The target is a C-type lectin domain-containing protein from Archelosauria.

Target sequence: SLLCCAEGWRPFQESCYYFSDDQMTWDKSQQNCSGMGSKLVVINTEAEQFKHERNGVILYIGLRAQKVGQWRWADQTPYNESAAFWRPGEPSNKPAEMCVVMHQKAGLHNWNDVPCMTSSYWICETAAETI

Starting antibody Fv, with heavy and light chains each numbered sequentially: VH: QVQLVQSGAEVKKPGASVKVSCKASGYSFIFRNIHWVRQAPGQGLEWMGRINPFTLETKYAPRLQDRVTMTRDTSTSTVYMELSSLRSEDTAVYYCARSDFSLGLAYWGQGTTVTVSS VL: DVVMTQSPLSLPVTLGQPASISCKSSQSVENQFGYNYLHWFQQRPGQSPRRLIYKASFRSSGVPDRFSGSGSGTDFTLKISRVEAEDVGVYYCMQDLQWPHTFGQGTRLEIK

Computed backbone of the complex, before any changes:
């Protein structure tokens, strides 16, 4: 069987990814993903980190804290610090920085905590369909 | 390969409207914004606005917002820019261009000359 | 609106010599992460604009390495290390950090 994505979504492994072309806050980004039957992306593997080839693109991922330092994925996937891809010295864990962006093509360890009101592009993820 | 192909030249009288088309190919049309930029004879480039073909959200330059409308037709992968209440100073070449995230405008149409004369 | 000011507006250059174009913005086009939302375009005679440099210093695919960009914040420079006949045209800087997006006035490069 083959795995398929809706038109315009990018397939990878068992998932489909939508890369936004507008910038929004984390909450609005998640609302847009939900409206498309998806959620902000969960990064589980090294391979997911290198899908975009352009320097300087910054993208929200589905990682958010409810309390400083207590990170949780938007899809309820357990957060595993040993599998995380933080930039050196991140997360800063500043009280105002409860959301996470990924710096594309900035090396493997490219996550940075930011205020959730920061305007950024985002990636949605949903399961691919079997055909 | 990404291509943006625009409609042909237009000659209009003051007070009329013009509608320029921009047909996109070579990528997933609804997931990348289309911008419009114009260039009066001998002058520089002026950003007019953009449309998100998926959400239909538009942003227009404040100088033009009362006269410009951008729309799209997903069945033909085409974006339209309509400028109303034309004046002689609207004489220009009008370009459509596709966004490349926050990396500027990577792909440009061939331009459409609009001449406004009495 | 962010005003983008280019200098010089006219740049006659001898073939094989370097060229340098300045672009200054009325407010910073650098975001909180140090990325500069400043792009350079070339418009050859009779042609559509072509992106040369994005984010101040990154060359677009297919652009010769004699083109380079530098700068940050409000002050930016486009350099051509050795001007060739095909480089004749008008060069524009553009910022897309703030709405509306704005261009510089253009710098006309000519071979003297």
């Amino acid at each position: 069987s083959l795995l398929c994505c809706a038109e315009g979504w990018r397939p990878f492994q068992e998932s489909c990814y939508y890369f936004s072309d507008d910038q929004m806050t984390w909450d609005k980004s998640q609302q847009n993903c939900s409206g498309m039957g998806s959620k902000l992306v969960v990064i589980n593997t090294e391979a997911e980190q290198f899908k975009h080839e352009r320097n300087g693109v910054i993208l929200y991922i589905g990682l958010r804290a409810q309390k400083v330092g207590q990170w949780r994925w938007a899809d309820q996937t357990p957060y595993n610090e040993s599998a995380a891809f933080w930039r050196p010295g991140e997360p800063s864990n500043k009280p105002a920085e409860m959301c996470v962006v990924m710096h594309q093509k900035a090396g493997l360890h490219n996550w940075n905590d930011v205020p959730c009101m920061t305007s950024s592009y985002w990636i949605c993820e949903t399961a691919a369909e079997t055909i | 390969q990404v291509q943006l192909v625009q409609s042909g030249a237009e000659v209009k009288k003051p007070g009329a409207s013009v509608k320029v088309s921009c047909k996109a190919s070579g990528y997933s049309f609804i997931f990348r914004n289309i911008h419009w930029v114009r260039q009066a004879p001998g002058q520089g480039l002026e950003w007019m606005g953009r449309i998100n073909p998926f959400t239909l959200e538009t942003k227009y330059a404040p100088r033009l917002q009362d006269r410009v409308t951008m729309t799209r037709d997903t069945s033909t992968s085409t974006v339209y820019m309509e400028l109303s209440s034309l004046r002689s100073e609207d004489t220009a070449v009008y370009y459509c261009a596709r966004s490349d995230f926050s990396l500027g405008l990577a792909y440009w149409g061939q331009g459409t000359t609009v001449t406004v004369s009495s | 609106d962010v005003v983008m000011t280019q200098s010089p507006l006219s740049l006659p250059v001898t073939l094989g010599q370097p060229a340098s174009i300045s672009c200054k913005s009325s407010q910073s086009v650098e975001n909180q992460f140090g990325y500069n939302y400043l792009h350079w375009f070339q418009q050859r005679p009779g042609q559509s604009p072509r992106r040369l440099i994005y984010k101040a210093s990154f060359r677009s695919s297919g652009v010769p390495d004699r083109f380079s960009g530098s700068g940050s914040g409000t002050d930016f420079t486009l350099k051509i290390s050795r001007v060739e006949a095909e480089d004749v045209g008008v060069y524009y800087c553009m910022q897309d950090l703030q709405w509306p997006h704005t261009f510089g006035q253009g710098t006309r490069l000519e071979i003297k």

Every structure and binding effect described here is computed, not measured.

The first mutant, heavy F54H/light Y35V, is predicted to destabilize the complex. It replaces aromatic side chains in CDR-H2 and CDR-L1 with smaller ones. Neither it nor the start can be placed reliably on the target, so contacts offer no explanation, and the two swaps cannot be judged separately. The start remains the incumbent.

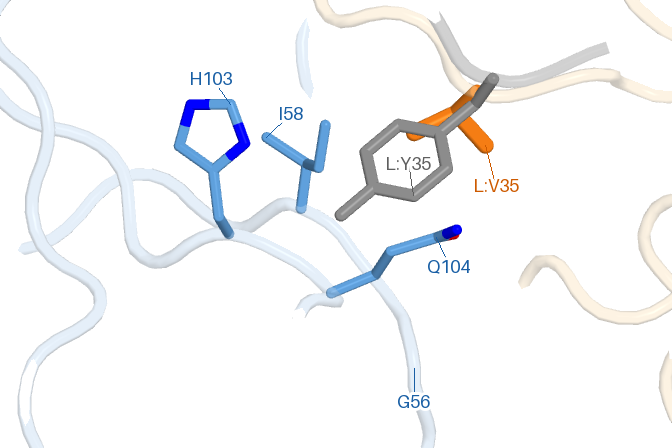
Light Y35V, with the old side chain in gray, the new one in orange, and target Gly56, Ile58, His103 and Gln104 in blue. Throughout, dashed lines are the polar contacts of just the one model drawn; the text counts only contacts that most of the models share.

Heavy E57D leaves predicted affinity about where it was. This CDR-H2 swap shortens the side chain by one carbon and keeps its negative charge, which may be why it matters little. The binding geometry is still uncertain, and Glu stays.

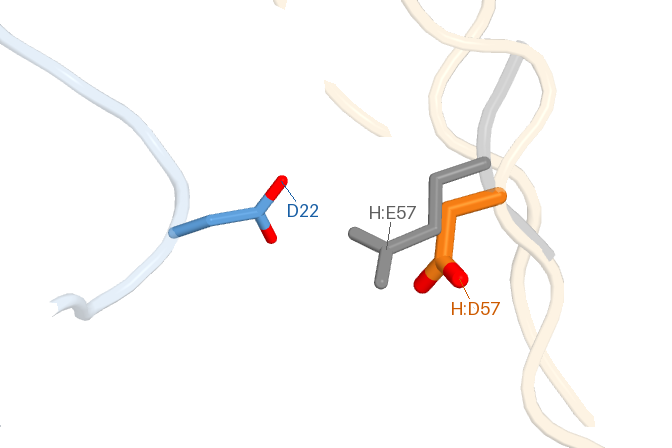
Heavy E57D beside target Asp22.

With light Q32H, predicted affinity is lower. A flexible amide in CDR-L1 becomes an imidazole ring, but without a dependable model of either complex, the cause is unclear.

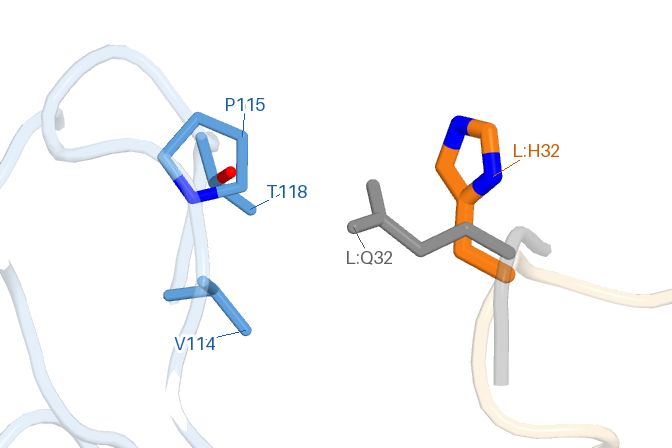
Light Q32H with target Val114, Pro115 and Thr118.

Heavy S102G is predicted to stabilize the complex, and this mutant becomes the incumbent. The antibody now has a well-defined position, with the new CDR-H3 glycine just grazing target Asp21, Val57 and Tyr121. Since it touches so little, the benefit probably comes from making room or from letting the loop bend in a way that serine resists.

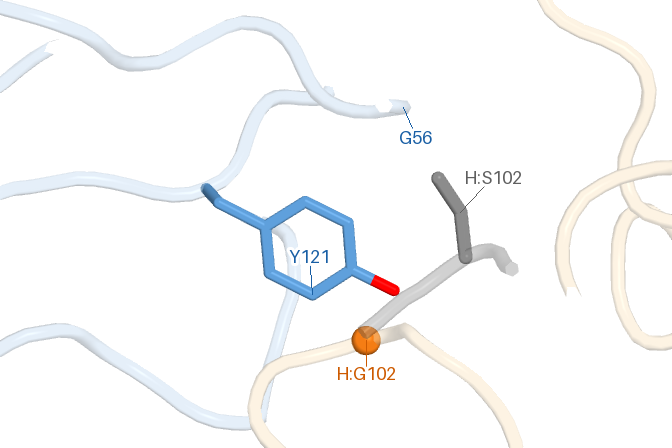
Heavy S102G near target Gly56 and Tyr121.

On that background, light Y35N is predicted to be harmful. The incumbent's tyrosine lies against target Gly56, Val57 and Ile58 while hydrogen bonding to target His103 and the backbone of Gln104. Asparagine can form hydrogen bonds too, but likely lacks the reach and broad face to do both jobs, and the mutant's placement is uncertain.

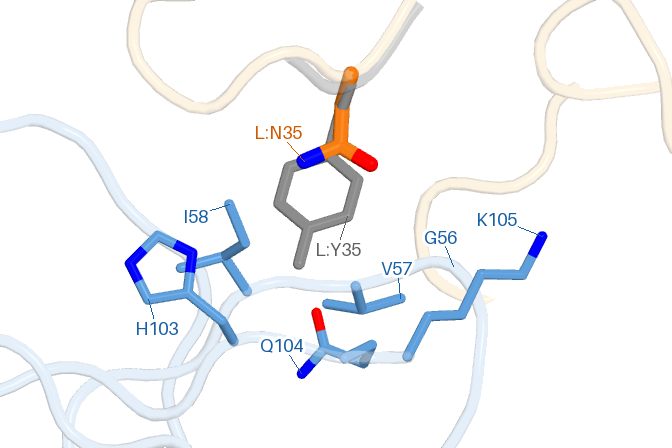
Light Y35N among target Gly56, Val57, Ile58, His103 and Gln104.

Nearby, light F33I is predicted to be harmless, though no improvement. Isoleucine keeps the phenylalanine's contacts with target Ile58, Val114 and Thr118 and gives up the one with His103, while some heavy-chain contacts reshuffle. This largely nonpolar patch seems to accept a branched hydrophobic side chain as readily as a ring. The incumbent keeps Phe.

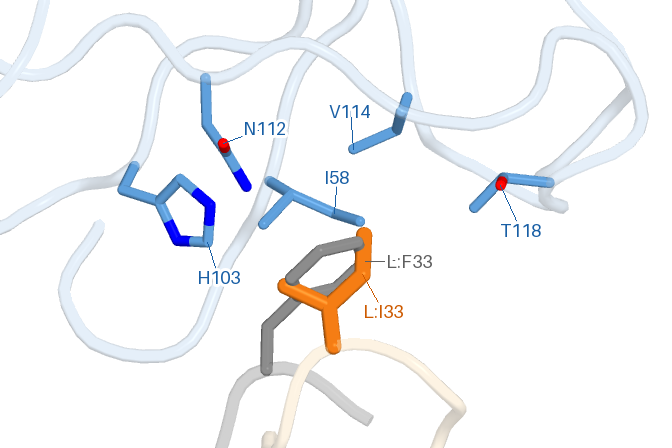
Light F33I with target Ile58, His103, Val114 and Thr118.

Predicted affinity is far lower for heavy N52E. In the incumbent, this CDR-H2 asparagine hydrogen bonds to target Asp22. Glutamate would replace a hydrogen bond donor with a negative charge facing another negative charge, a plausible reason why the mutant has no clear binding mode.

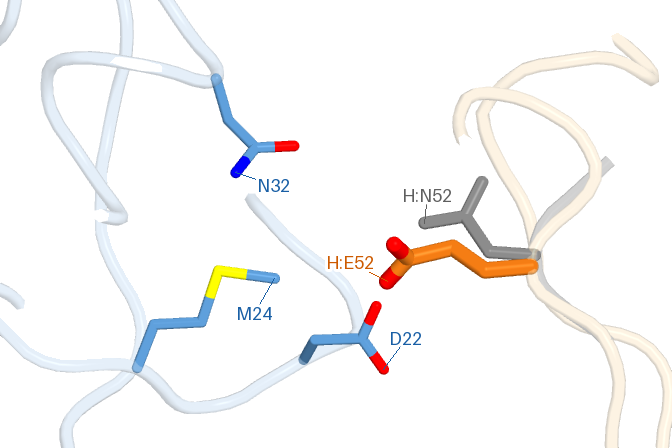
Heavy N52E, laid onto the incumbent's pose, with target Asp22, Met24 and Asn32.

Light K55L, in CDR-L2, is predicted to destabilize the complex. The lysine rests against target Gly56, whereas the leucine mutant cannot be positioned with confidence. A glycine presents mostly backbone, which may suit a long, flexible side chain with a polar tip better than a branched, greasy one.

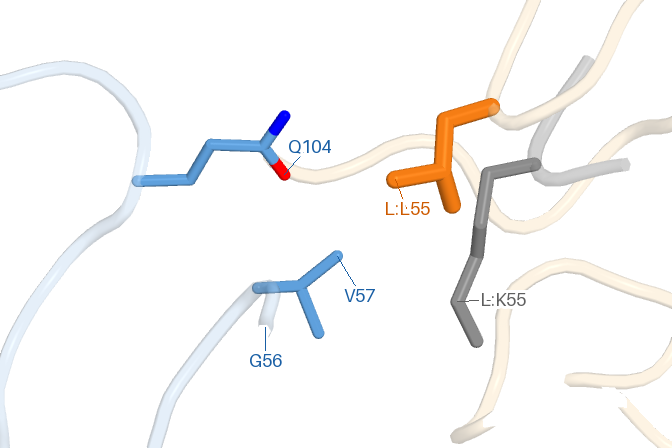
Light K55L near target Gly56, Val57 and Gln104.

Heavy N52Y is predicted to be very harmful. It removes the amide that bonds to target Asp22, and the modelled arrangement again becomes unreliable. Tyrosine is neutral, so charge repulsion cannot explain both results at this position. More likely, the site needs a compact donor at just the distance asparagine provides.

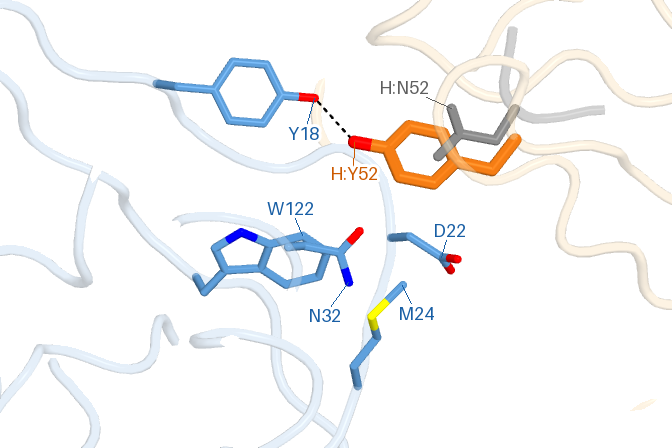
Heavy N52Y with target Tyr18, Asp22, Met24, Asn32 and Trp122.

Heavy G102K gives lower predicted affinity. Where glycine only skims target Asp21, Val57 and Tyr121, lysine adds a long, charged side chain, and the mutant finds no settled position. Both serine and lysine trail glycine, which suggests a constraint of space or backbone shape.

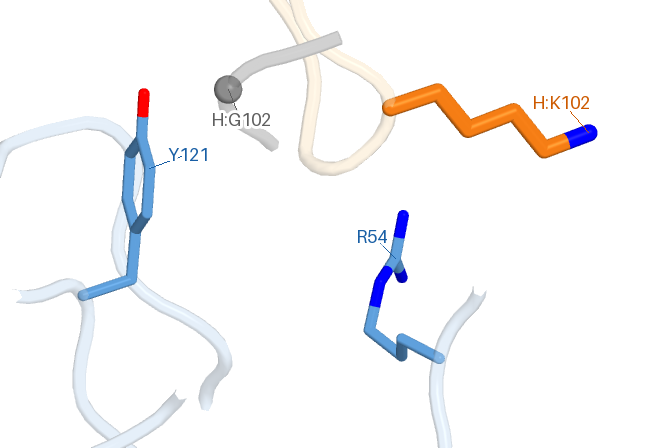
Heavy G102K, laid onto the incumbent's pose, with target Arg54 and Tyr121.

One residue earlier, heavy F101G is predicted to stabilize the complex greatly, making this mutant the incumbent. The phenylalanine ring leans on target Phe19 and Arg54, and its backbone hydrogen bonds to target Asp21. Glycine keeps only the backbone bond, so the contacts alone do not explain the gain. Perhaps the ring fits at the cost of strain, and adjacent glycines let CDR-H3 relax against the target. A side chain that touches the target is not necessarily helping.

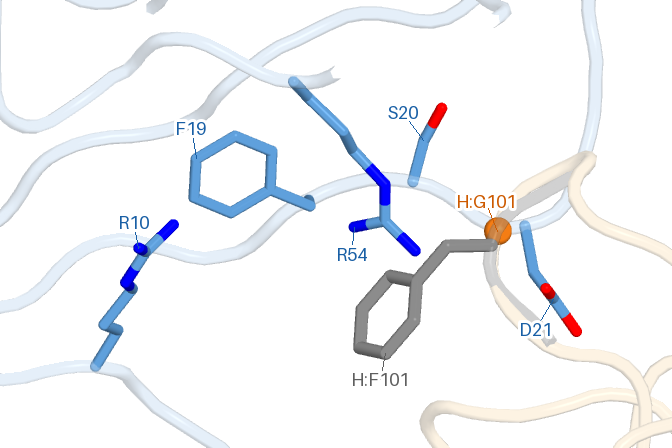
Heavy F101G among target Arg10, Phe19, Ser20, Asp21 and Arg54.

For heavy R50H, predicted affinity is much lower. This CDR-H2 arginine forms a salt bridge with target Asp22, the same acid that heavy Asn52 engages. Histidine is shorter and mostly uncharged at neutral pH, so it probably cannot replace that bridge, although the mutant's own contacts are too uncertain to read.

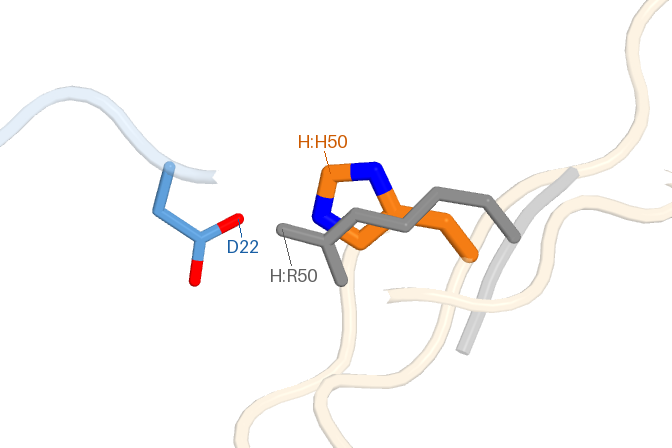
Heavy R50H beside target Asp22.

The double swap heavy S28A/F54R is predicted to be helpful, and both changes join the incumbent. In CDR-H1, alanine still touches target Glu7 but loses the serine's hydrogen bond to its backbone. In CDR-H2, arginine keeps the phenylalanine's contact with target Met36, drops the one with Gly35 and adds a hydrogen bond to Asn32. Elsewhere, heavy Phe31 loses a backbone hydrogen bond to target Tyr18, and heavy Arg32 loses its salt bridge with target Asp21. The new arginine's ability to pack with its stem and bond with its tip may offset these losses, but neither swap is tested alone.

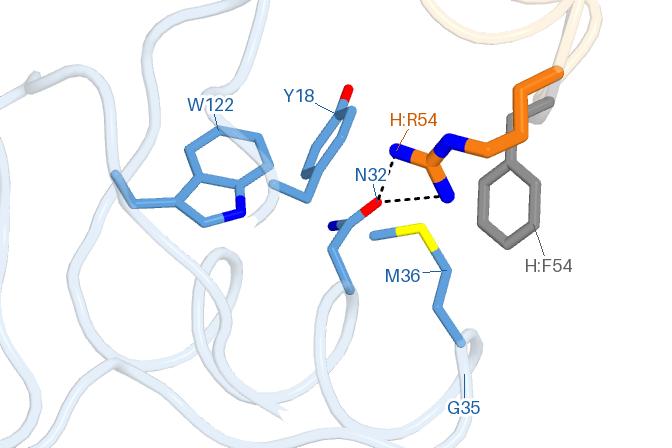
Heavy F54R with target Tyr18, Asn32, Gly35, Met36 and Trp122.

Heavy R50T/R54Y is predicted to destabilize the complex severely. Threonine makes no lasting contact, so the salt bridge to target Asp22 disappears, and tyrosine stays on target Met36 without bonding to Asn32. CDR-H1 gains polar contacts with target Glu7, Tyr18 and Asp21, and heavy Glu57 no longer sits near the like charge of target Asp22, but these apparently do not compensate. Given heavy R50H, the missing bridge is a likely cause, though the tyrosine may contribute.

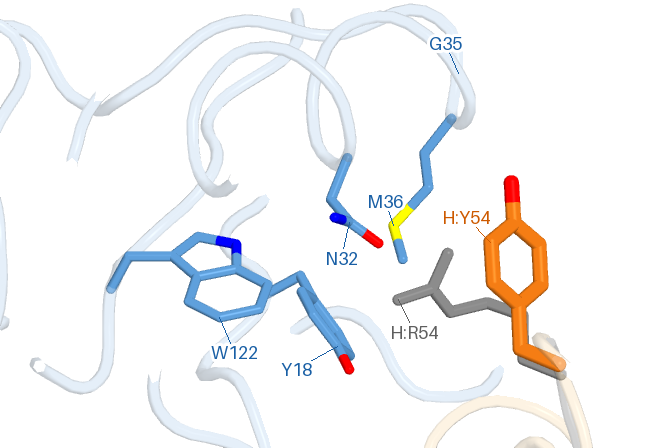
Heavy R54Y near target Tyr18, Asn32, Gly35, Met36 and Trp122.

With heavy R54Y/G102N, predicted affinity is also far lower. Tyrosine now rests on target Asn32, lacking the arginine's hydrogen bond and its contact with Met36. Asparagine presses against target Val57 and Tyr121, which glycine hardly reaches. CDR-H1 regains its bonds to target Tyr18 and Asp21, but heavy Leu103 leaves target Gly56 and light Phe33 leaves target Thr118. Crowding at heavy position 102 would fit the serine and lysine results, yet the blame cannot be divided between the swaps.

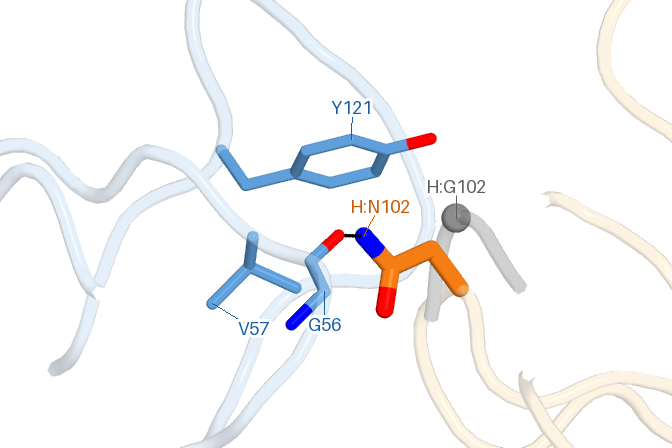
Heavy G102N with target Gly56, Val57 and Tyr121.

Heavy F31G is predicted to be harmful. This CDR-H1 ring nestles against target Tyr18 and Met36, while glycine only brushes target Tyr18 and Asp21. Heavy Asn33 gains a hydrogen bond to the backbone of target Asp21, seemingly too little to repay the lost hydrophobic packing. Phe stays.

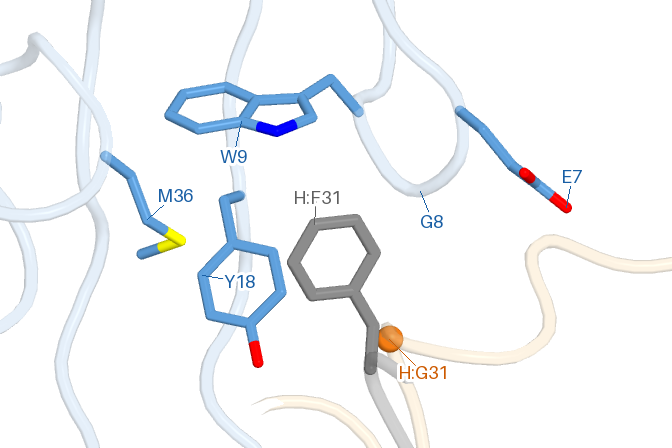
Heavy F31G among target Glu7, Gly8, Trp9, Tyr18 and Met36.

The best design overall carries heavy S28A/F54R/F101G/S102G with an unchanged light chain. Its predicted affinity is far higher than the start's, and its interface is modelled with confidence.

Final sequence: VH: QVQLVQSGAEVKKPGASVKVSCKASGYAFIFRNIHWVRQAPGQGLEWMGRINPRTLETKYAPRLQDRVTMTRDTSTSTVYMELSSLRSEDTAVYYCARSDGGLGLAYWGQGTTVTVSS VL: DVVMTQSPLSLPVTLGQPASISCKSSQSVENQFGYNYLHWFQQRPGQSPRRLIYKASFRSSGVPDRFSGSGSGTDFTLKISRVEAEDVGVYYCMQDLQWPHTFGQGTRLEIK

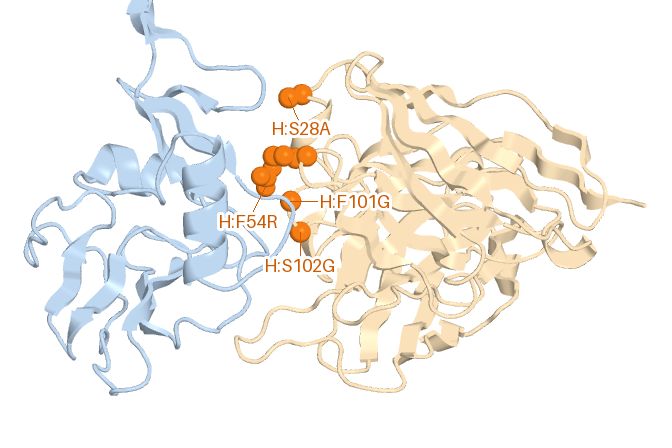
The whole final complex, with the target in pale blue, the antibody in pale orange and the side chains that differ from the start as orange spheres.

Against this target, the predictions favor a polar grip on Asp21 and Asp22. Target Asp22 takes a salt bridge from heavy Arg50 and hydrogen bonds from heavy Asn52 and Asn33, arguing for a long, positive side chain at heavy 50 and a small amide at heavy 52. Target Asp21 bonds to heavy Ser99 and the backbones of heavy Asn33 and Gly101. In CDR-H3, glycine does best of the residues tried at both heavy 101 and 102.

Around that center, the predictions favor aromatic rings at heavy 31, against target Tyr18 and Met36, and at light 35, where tyrosine spans target Gly56 to Ile58 and bonds to His103 and Gln104. Light 33 accepts either hydrophobic Phe or Ile, while Lys is preferred to Leu at light 55 and Gln to His at light 32. Heavy Ala28 and Arg54 are supported only as a pair. The changes to avoid, as modelled, are removing the positive charge beside target Asp22, putting an acid or a bulky ring at heavy 52, adding side chains to the CDR-H3 glycines, and stripping the rings from heavy 31 or light 35.